Interviewer: What chemical problem does this site on ribonuclease P protein component 2, from a Candidatus Bathyarchaeota archaeon, pose for a nanobody?

Designer: Its helices and loops set positive, negative and greasy side chains close together, so a binder must satisfy one group without clashing with its neighbors. Every structure and binding verdict here is computed, not measured.

Interviewer: The target sequence is: MPERLRRRYLAIKLETEETFEKRKIINAIWDSIYQLFGEYGASKTGLSMIEHKEEKLLILRCHHKAVDMVRAAIAFITKIEDKPIAMHVIAVSGTIKALRRKITLTKGT

The starting nanobody is: QVQLVESGGGLVQVGGSLRLSCVVSGSLGFGGLIGWYRQAPGKRREMVADISRFGSADYAGSVKGRFTISRDNAKKTSYLQMNNVKPEDTGVYYCRLATLSSYWGQGTQVTVSS

This is the structural model for those sequences.
């Protein structure tokens, strides 16, 4: 094993007609992780929210080995408190700097 | 299959204390917001407090400084410590688990007597 665990950063685009508080969004993501992977699996993710820009973009950090778990948890969410939402992982990177560059290129214009 | 069961309600004198419990059962995880709402006769159900899995709590202004919400994630339980109760705190107290959907308990009666 490497001397320390590596991190990955995920950019997530929110597509919804609703306005959601940041607090509700992050709690929905954690709820999805616990539903799919249980307490032990969730403890292995190293998940934290790095930022929430406007209502439409999240940046999350997790262990590099947990990226697929986080992707599955995000895909599982179709609503928050009975209000529809879609969440899309639009970029994954090893650093925030590289992630932000990928997000800019993905937006176009 | 998610069930929320409140307990600990009853009669309490003005200025007294009471502790409510809400136990969540079912196959779902305990990662969402859990909170307490109350309804007095003839009034709408109102938020009292909620708390995230990581301990971030929010309170209605009318109970701030008097009530404390907590949760025990291992026991899938939320607690509402009600201190220095007032007649206006009388009502039915409902536990709410806010996940992809909202789940509610059946409620527990709190009556504050003078």
């Amino acid at each position: 094993m490497p001397e320390r665990l590596r991190r990955r950063y995920l950019a997530i685009k929110l597509e919804t007609e609703e306005t959601f508080e940041k607090r509700k969004i992050i709690n929905a993501i954690w709820d999805s992780i616990y539903q799919l992977f249980g307490e032990y699996g969730a403890s292995k993710t190293g998940l934290s929210m790095i930022e929430h820009k406007e209502e439409k973009l999240l940046i999350l950090r997790c262990h590099h080995k947990a990226v697929d778990m986080v992707r599955a948890a995000i895909a599982f969410i179709t609503k928050i408190e009975d209000k529809p939402i879609a969440m899309h992982v639009i970029a994954v990177s090893g650093t925030i700097k590289a992630l932000r560059r990928k997000i800019t290129l993905t937006k176009g214009t | 299959q998610v069930q929320l069961v409140e307990s600990g309600g009853g009669l309490v004198q003005v200025g007294g204390s009471l502790r409510l419990s809400c136990v969540v059962s079912g196959s779902l995880g305990f990662g969402g917001l859990i909170g307490w709402y109350r309804q007095a006769p003839g009034k709408r159900r109102e938020m009292v407090a909620d708390i995230s899995r990581f301990g971030s709590a929010d309170y209605a202004g009318s109970v701030k400084g008097r009530f404390t919400i907590s949760r025990d994630n291992a026991k899938k339980t939320s607690y509402l410590q009600m201190n220095n109760v007032k007649p206006e705190d009388t009502g039915v107290y409902y536990c709410r688990l806010a996940t992809l959907s909202s789940y509610w308990g059946q409620g527990t009666q709190v009556t504050v007597s003078s």

Numbering runs sequentially along each chain, not by an antibody scheme. All swaps are in the binder, and the starting design is the current lead. What does L33->Y/D58->G/R96->L do?

Designer: It gives a poorer predicted binder, with no reliable pose. In CDR1, L33 rests against target K24 and N27, while CDR2's D58 only grazes target R23. CDR3's R96 sits near the like charge of target K24 but forms a salt bridge with E81. Leucine cannot make that bridge, which is one possible cost.

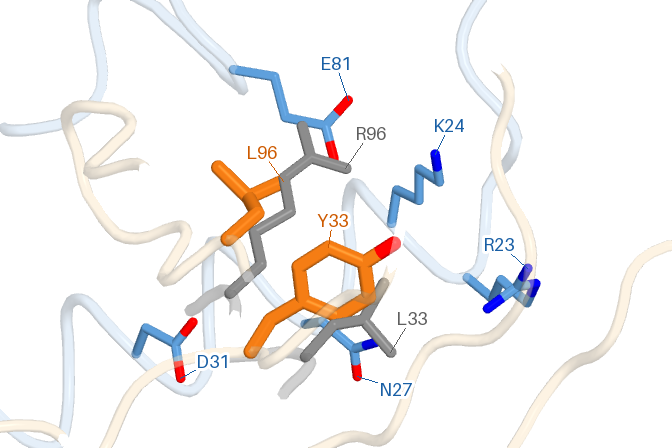
L33->Y and R96->L near target R23, K24, N27, D31 and E81, with old side chains gray, new ones orange and target residues blue. Here and below, any dashes link polar atoms that lie close in one sampled model; only those that persist from model to model count as bonds in the text.

Interviewer: What about G32->S/T99->S?

Designer: The calculation favors this pair, and it becomes the current lead. G32 hardly reaches the target, whereas S32 lies against N27 and hydrogen-bonds to D31. S99 keeps threonine's packing on target D31, adds a hydrogen bond to it, and pairs backbone to backbone with E81. Small hydroxyl donors plausibly suit that carboxylate.

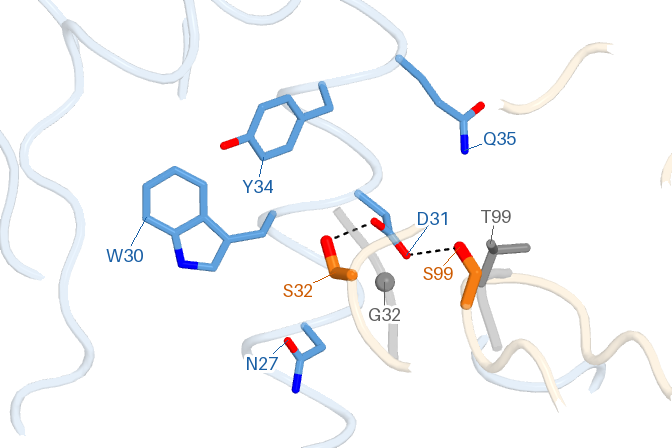
T99->S and G32->S beside target N27, D31 and Y34.

Interviewer: And G31->P/L33->F/A98->S?

Designer: These are expected to help, and all carry forward. F33 extends leucine's packing on target K24 and N27 to R23, perhaps because a flat ring fits along their long side chains. S98 keeps alanine's contact with target E81 and adds hydrogen bonds to E81 and, through backbone, N27. P31 makes no lasting contact. Elsewhere, binder D58 bridges to target R23, and R53 switches its salt bridge from target E39 to D31.

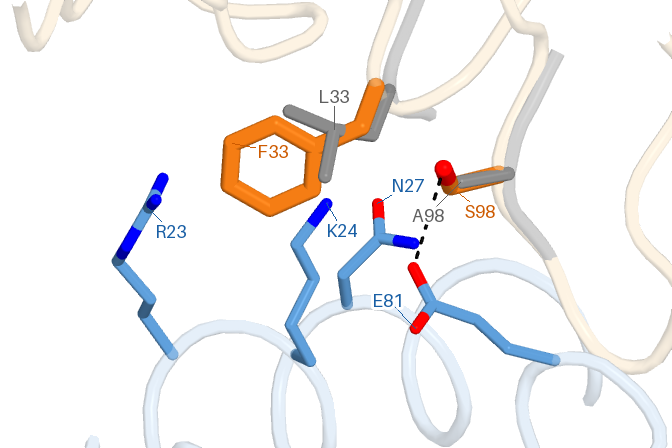
L33->F and A98->S with target R23, K24, N27 and E81.

Interviewer: How does S98->G/S102->A fare?

Designer: Predicted binding is about the same, so the current lead stays. G98 gives up serine's contacts with target E81, while A102 begins touching it. The backbone bonds to target N27 and D82 survive, which may explain the tolerance.

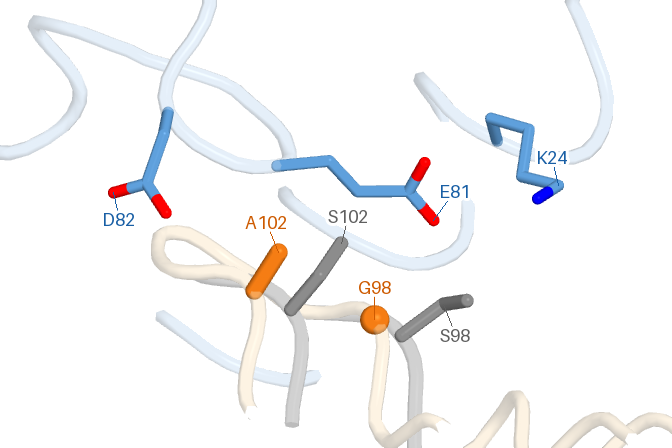
S98->G and S102->A near target K24, E81 and D82.

Interviewer: What happens with F33->S/F54->M/S99->R?

Designer: The calculation strongly disfavors it and finds no dependable pose. It removes the ring lying across target R23, K24 and N27, changes the CDR2 residue that initially contacts target W30, and puts a bulky arginine beside target D31. Any of these could be responsible.

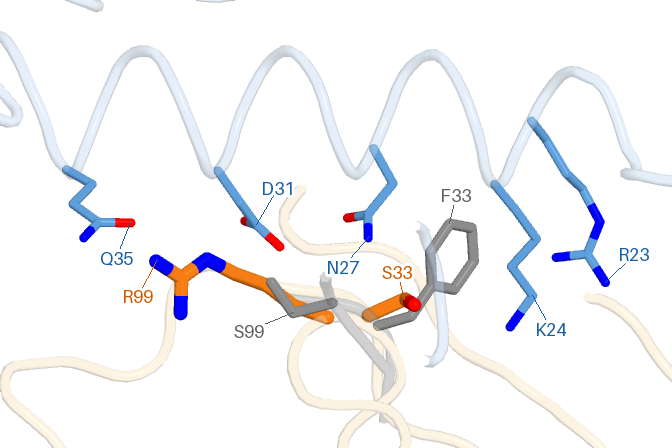
S99->R and F33->S overlaid on the earlier design's pose, with target R23, K24, N27 and D31.

Interviewer: And R53->I alone?

Designer: That is expected to be a much weaker binder. R53 forms a salt bridge with target D31 and leans on Y34, whereas isoleucine packs against W30. Binder L100 also loses touch with target A28. In this design, greasy contact apparently cannot replace arginine's charge and reach.

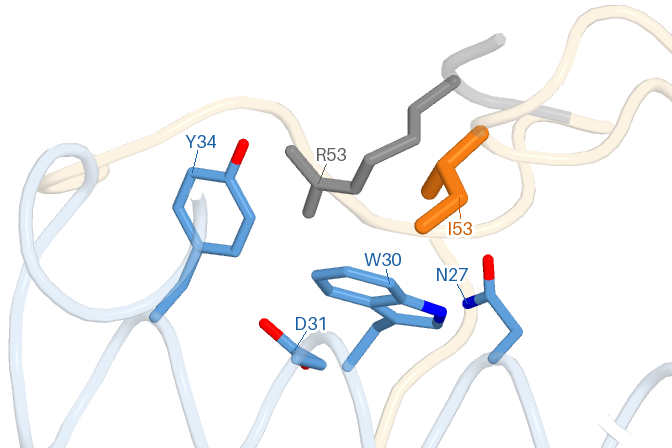
R53->I among target N27, W30, D31 and Y34.

Interviewer: What comes of D58->Y/S101->G/S102->N?

Designer: A far poorer predicted binder. Y58 trades the salt bridge with target R23 for packing. G101 loses serine's hydrogen bonds to target K79 and D82, while N102 keeps the backbone bond to D82 and adds packing there and on E81. The lost polar contacts are plausible causes, though the round cannot separate them.

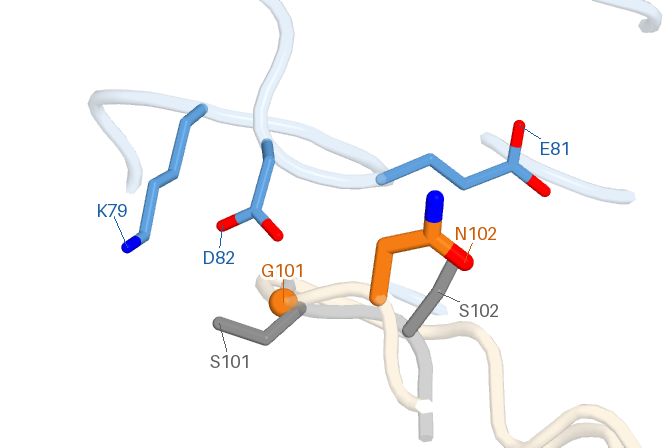
S102->N and S101->G beside target K79, E81 and D82.

Interviewer: How about D50->Y/S99->D?

Designer: This is expected to hurt badly, and no convincing pose emerges. D50 in CDR2 pairs with target R23 and K24, a charge match that tyrosine removes. D99 would put a carboxylate beside target D31, probably replacing a hydrogen bond with repulsion.

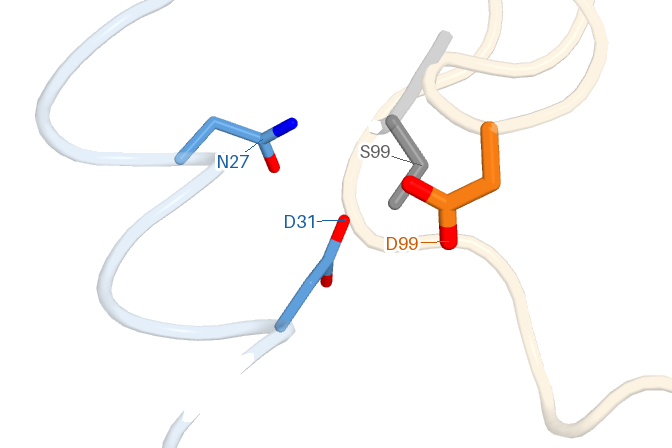
S99->D laid onto the earlier design's pose, beside target N27 and D31.

Interviewer: And F33->H/L100->D?

Designer: It is heavily disfavored by the calculation, with the pose uncertain. L100 nestles against target A28, F76 and I77, where aspartate would likely pay a price for shedding water. Histidine also offers target R23, K24 and N27 a smaller, more polar ring.

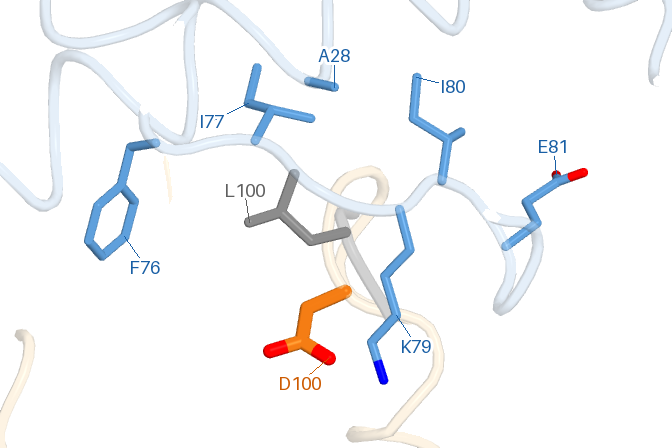
L100->D among target A28, F76, I77 and K79.

Interviewer: What does S102->V do?

Designer: The prediction is essentially unchanged, and the swap is not kept. Valine retains the backbone bond to target D82 and adds contact with E81, suggesting that the serine hydroxyl is dispensable.

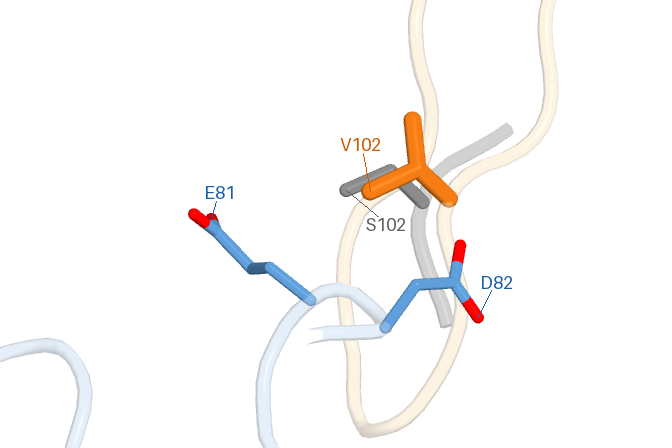
S102->V next to target E81 and D82.

Interviewer: And L100->Q?

Designer: Glutamine makes a better predicted binder and joins the current lead. It gives up leucine's packing on target A28 and F76, but lies against I77 and K79 and hydrogen-bonds to the backbone of F76, T78 and K79. Backbone pairing with target E81 and D82 persists. A neutral amide seems able to satisfy the polar rim of this greasy patch. Binder F30 also gains contact with target Y34, and R96 packs against E81.

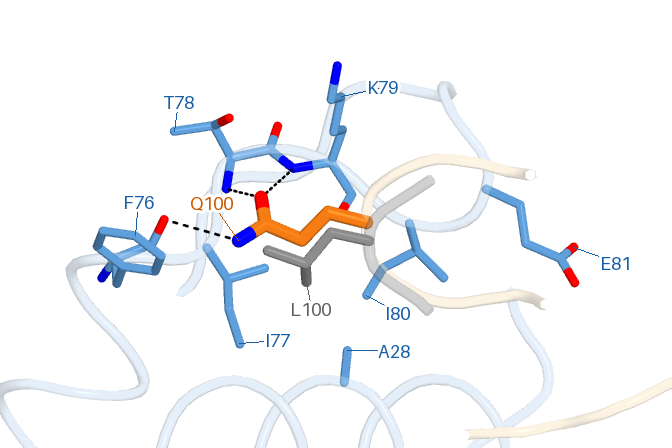
L100->Q with target A28, F76, I77, T78 and K79.

Interviewer: What follows from S32->V/S98->R/Q100->M?

Designer: A much weaker binder is expected, and its placement is unresolved. Valine lacks the hydroxyl that S32 offers target D31, and methionine lacks the amide that Q100 offers the target backbone. Arginine could complement target E81, but may not fit where S98 sits.

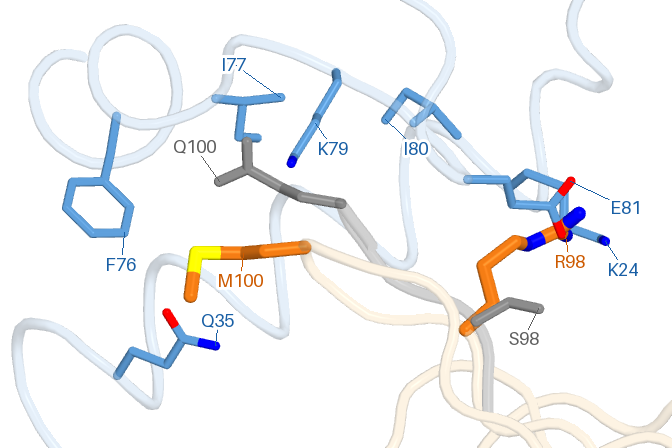
Q100->M and S98->R overlaid on the earlier design's pose, near target K24, F76, K79 and E81.

Interviewer: How does L28->A/F33->R come out?

Designer: It is expected to hurt greatly, leaving no trustworthy pose. L28 only brushes target Q35, so suspicion falls more on R33, which would bring positive charge up to target R23 and K24.

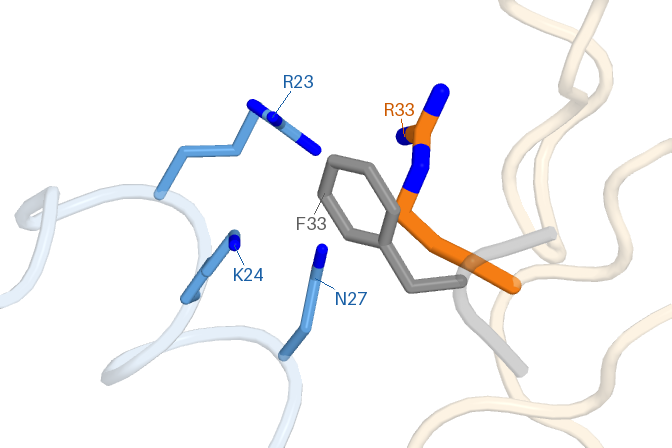
F33->R facing target R23, K24 and N27.

Interviewer: And F30->Y/S32->N/S99->K?

Designer: The calculation disfavors it. N32 still hydrogen-bonds to target D31, and K99 replaces serine's bond with a salt bridge there. However, Y30 loses phenylalanine's hold on target Y34. Binder R53 leaves target W30, S98 loses its bond to N27, and D58 approaches the like charge of E21. The larger residues may shift the fit enough to outweigh the added charge pairing.

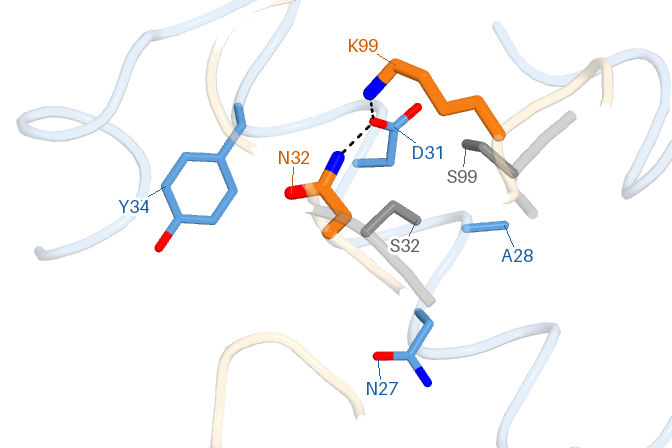
S99->K and S32->N near target N27, D31 and Y34.

Interviewer: What about F33->M/S98->R/S99->R?

Designer: This is a far poorer predicted binder, without a settled pose. Target E81 and D31 might seem to invite arginines, but the serines already hydrogen-bond to them at close range, so crowding is plausible. The ring against target R23, K24 and N27 disappears too.

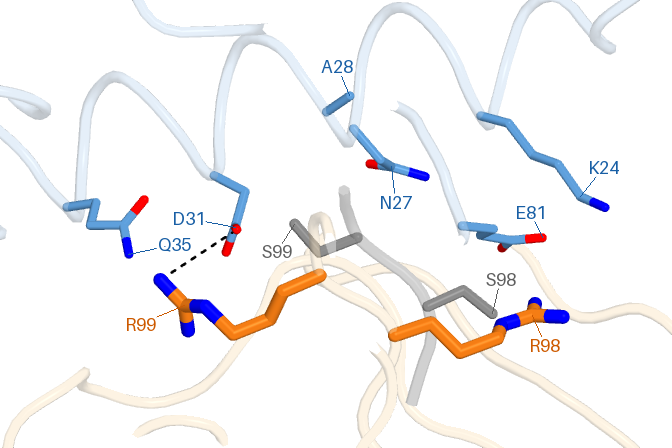
S99->R and S98->R with target N27, D31 and E81.

Interviewer: And S98->K/Q100->P/S102->V?

Designer: The calculation is strongly against it and cannot place it reliably. Proline lacks both glutamine's amide and a backbone NH, so it could disrupt pairing with target E81 and D82. Lysine may crowd serine's spot beside E81. V102 is neutral on its own, making it the least likely cause.

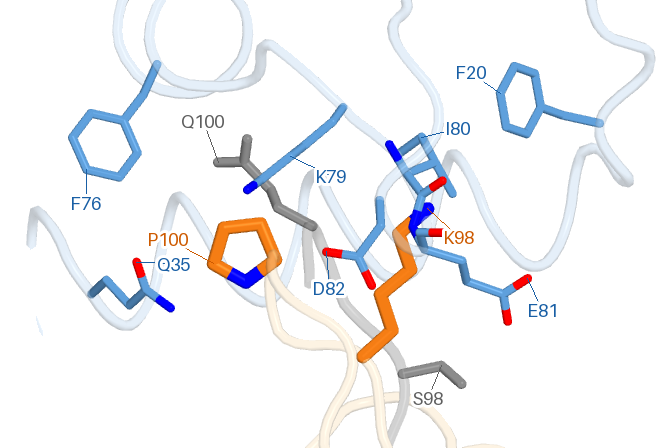
Q100->P and S98->K laid onto the earlier design's pose, near target F76, K79, E81 and D82.

Interviewer: What does F30->G/D58->I/Q100->L give?

Designer: It is expected to be a stronger binder and becomes the current lead. G30 gives up the ring's packing on target Y34, and neighboring P31 now settles against target W30, D31 and Y34. I58 packs along target R23 in place of the salt bridge. L100 exchanges the amide's hydrogen bonds for renewed contact with target A28. Meanwhile, binder S32 and R53 lose their bonds to target D31, and R53 leaves W30. Glycine may let CDR1 reseat, but no swap can be credited individually, particularly as glutamine beats leucine in the earlier single comparison.

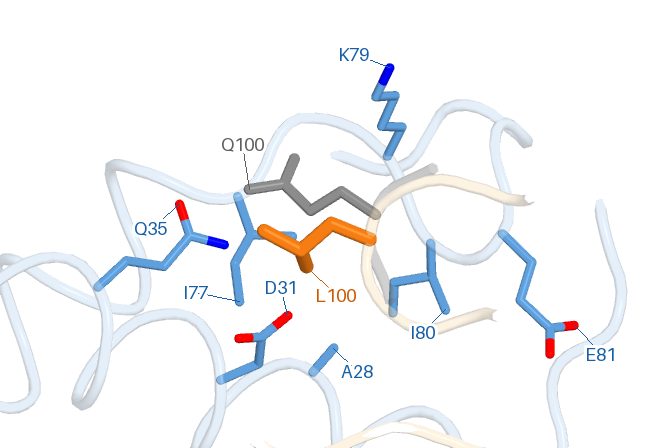
Q100->L among target A28, I77, K79 and E81.

Interviewer: Which design comes out best overall?

Designer: That one, a far better predicted binder than the start, with a confidently modelled interface. It carries F30->G/G31->P/G32->S/L33->F/D58->I/A98->S/T99->S.

Its sequence is: QVQLVESGGGLVQVGGSLRLSCVVSGSLGGPSFIGWYRQAPGKRREMVADISRFGSAIYAGSVKGRFTISRDNAKKTSYLQMNNVKPEDTGVYYCRLSSLSSYWGQGTQVTVSS

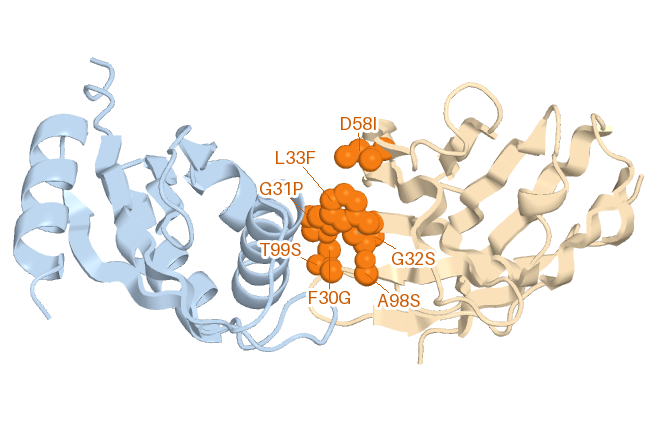
The final complex, with the target pale blue, the binder pale orange and side chains that differ from the start as orange spheres.

Interviewer: So what does this target want from a binder?

Designer: Along the helical face, the predictions favor F33 across target R23, K24 and N27, an acidic D50 paired with R23 and K24, I58 against R23, and P31 against W30, D31 and Y34. In CDR3, they favor R96 bridging to target E81, and small hydroxyl side chains at 98, 99 and 101 facing E81, D31 and K79 respectively. Position 100 suits leucine or glutamine beside target I77, with its backbone free to pair with E81 and D82. Position 102 contributes through backbone and tolerates valine.

The predictions argue against long basic residues at 98 or 99, acids at 99 or 100, proline at 100, and replacing F33, although that evidence comes from combined swaps. Isoleucine at 53 is disfavored on its own, even though the best design no longer uses R53's salt bridge, so each contact is best judged alongside its neighbors.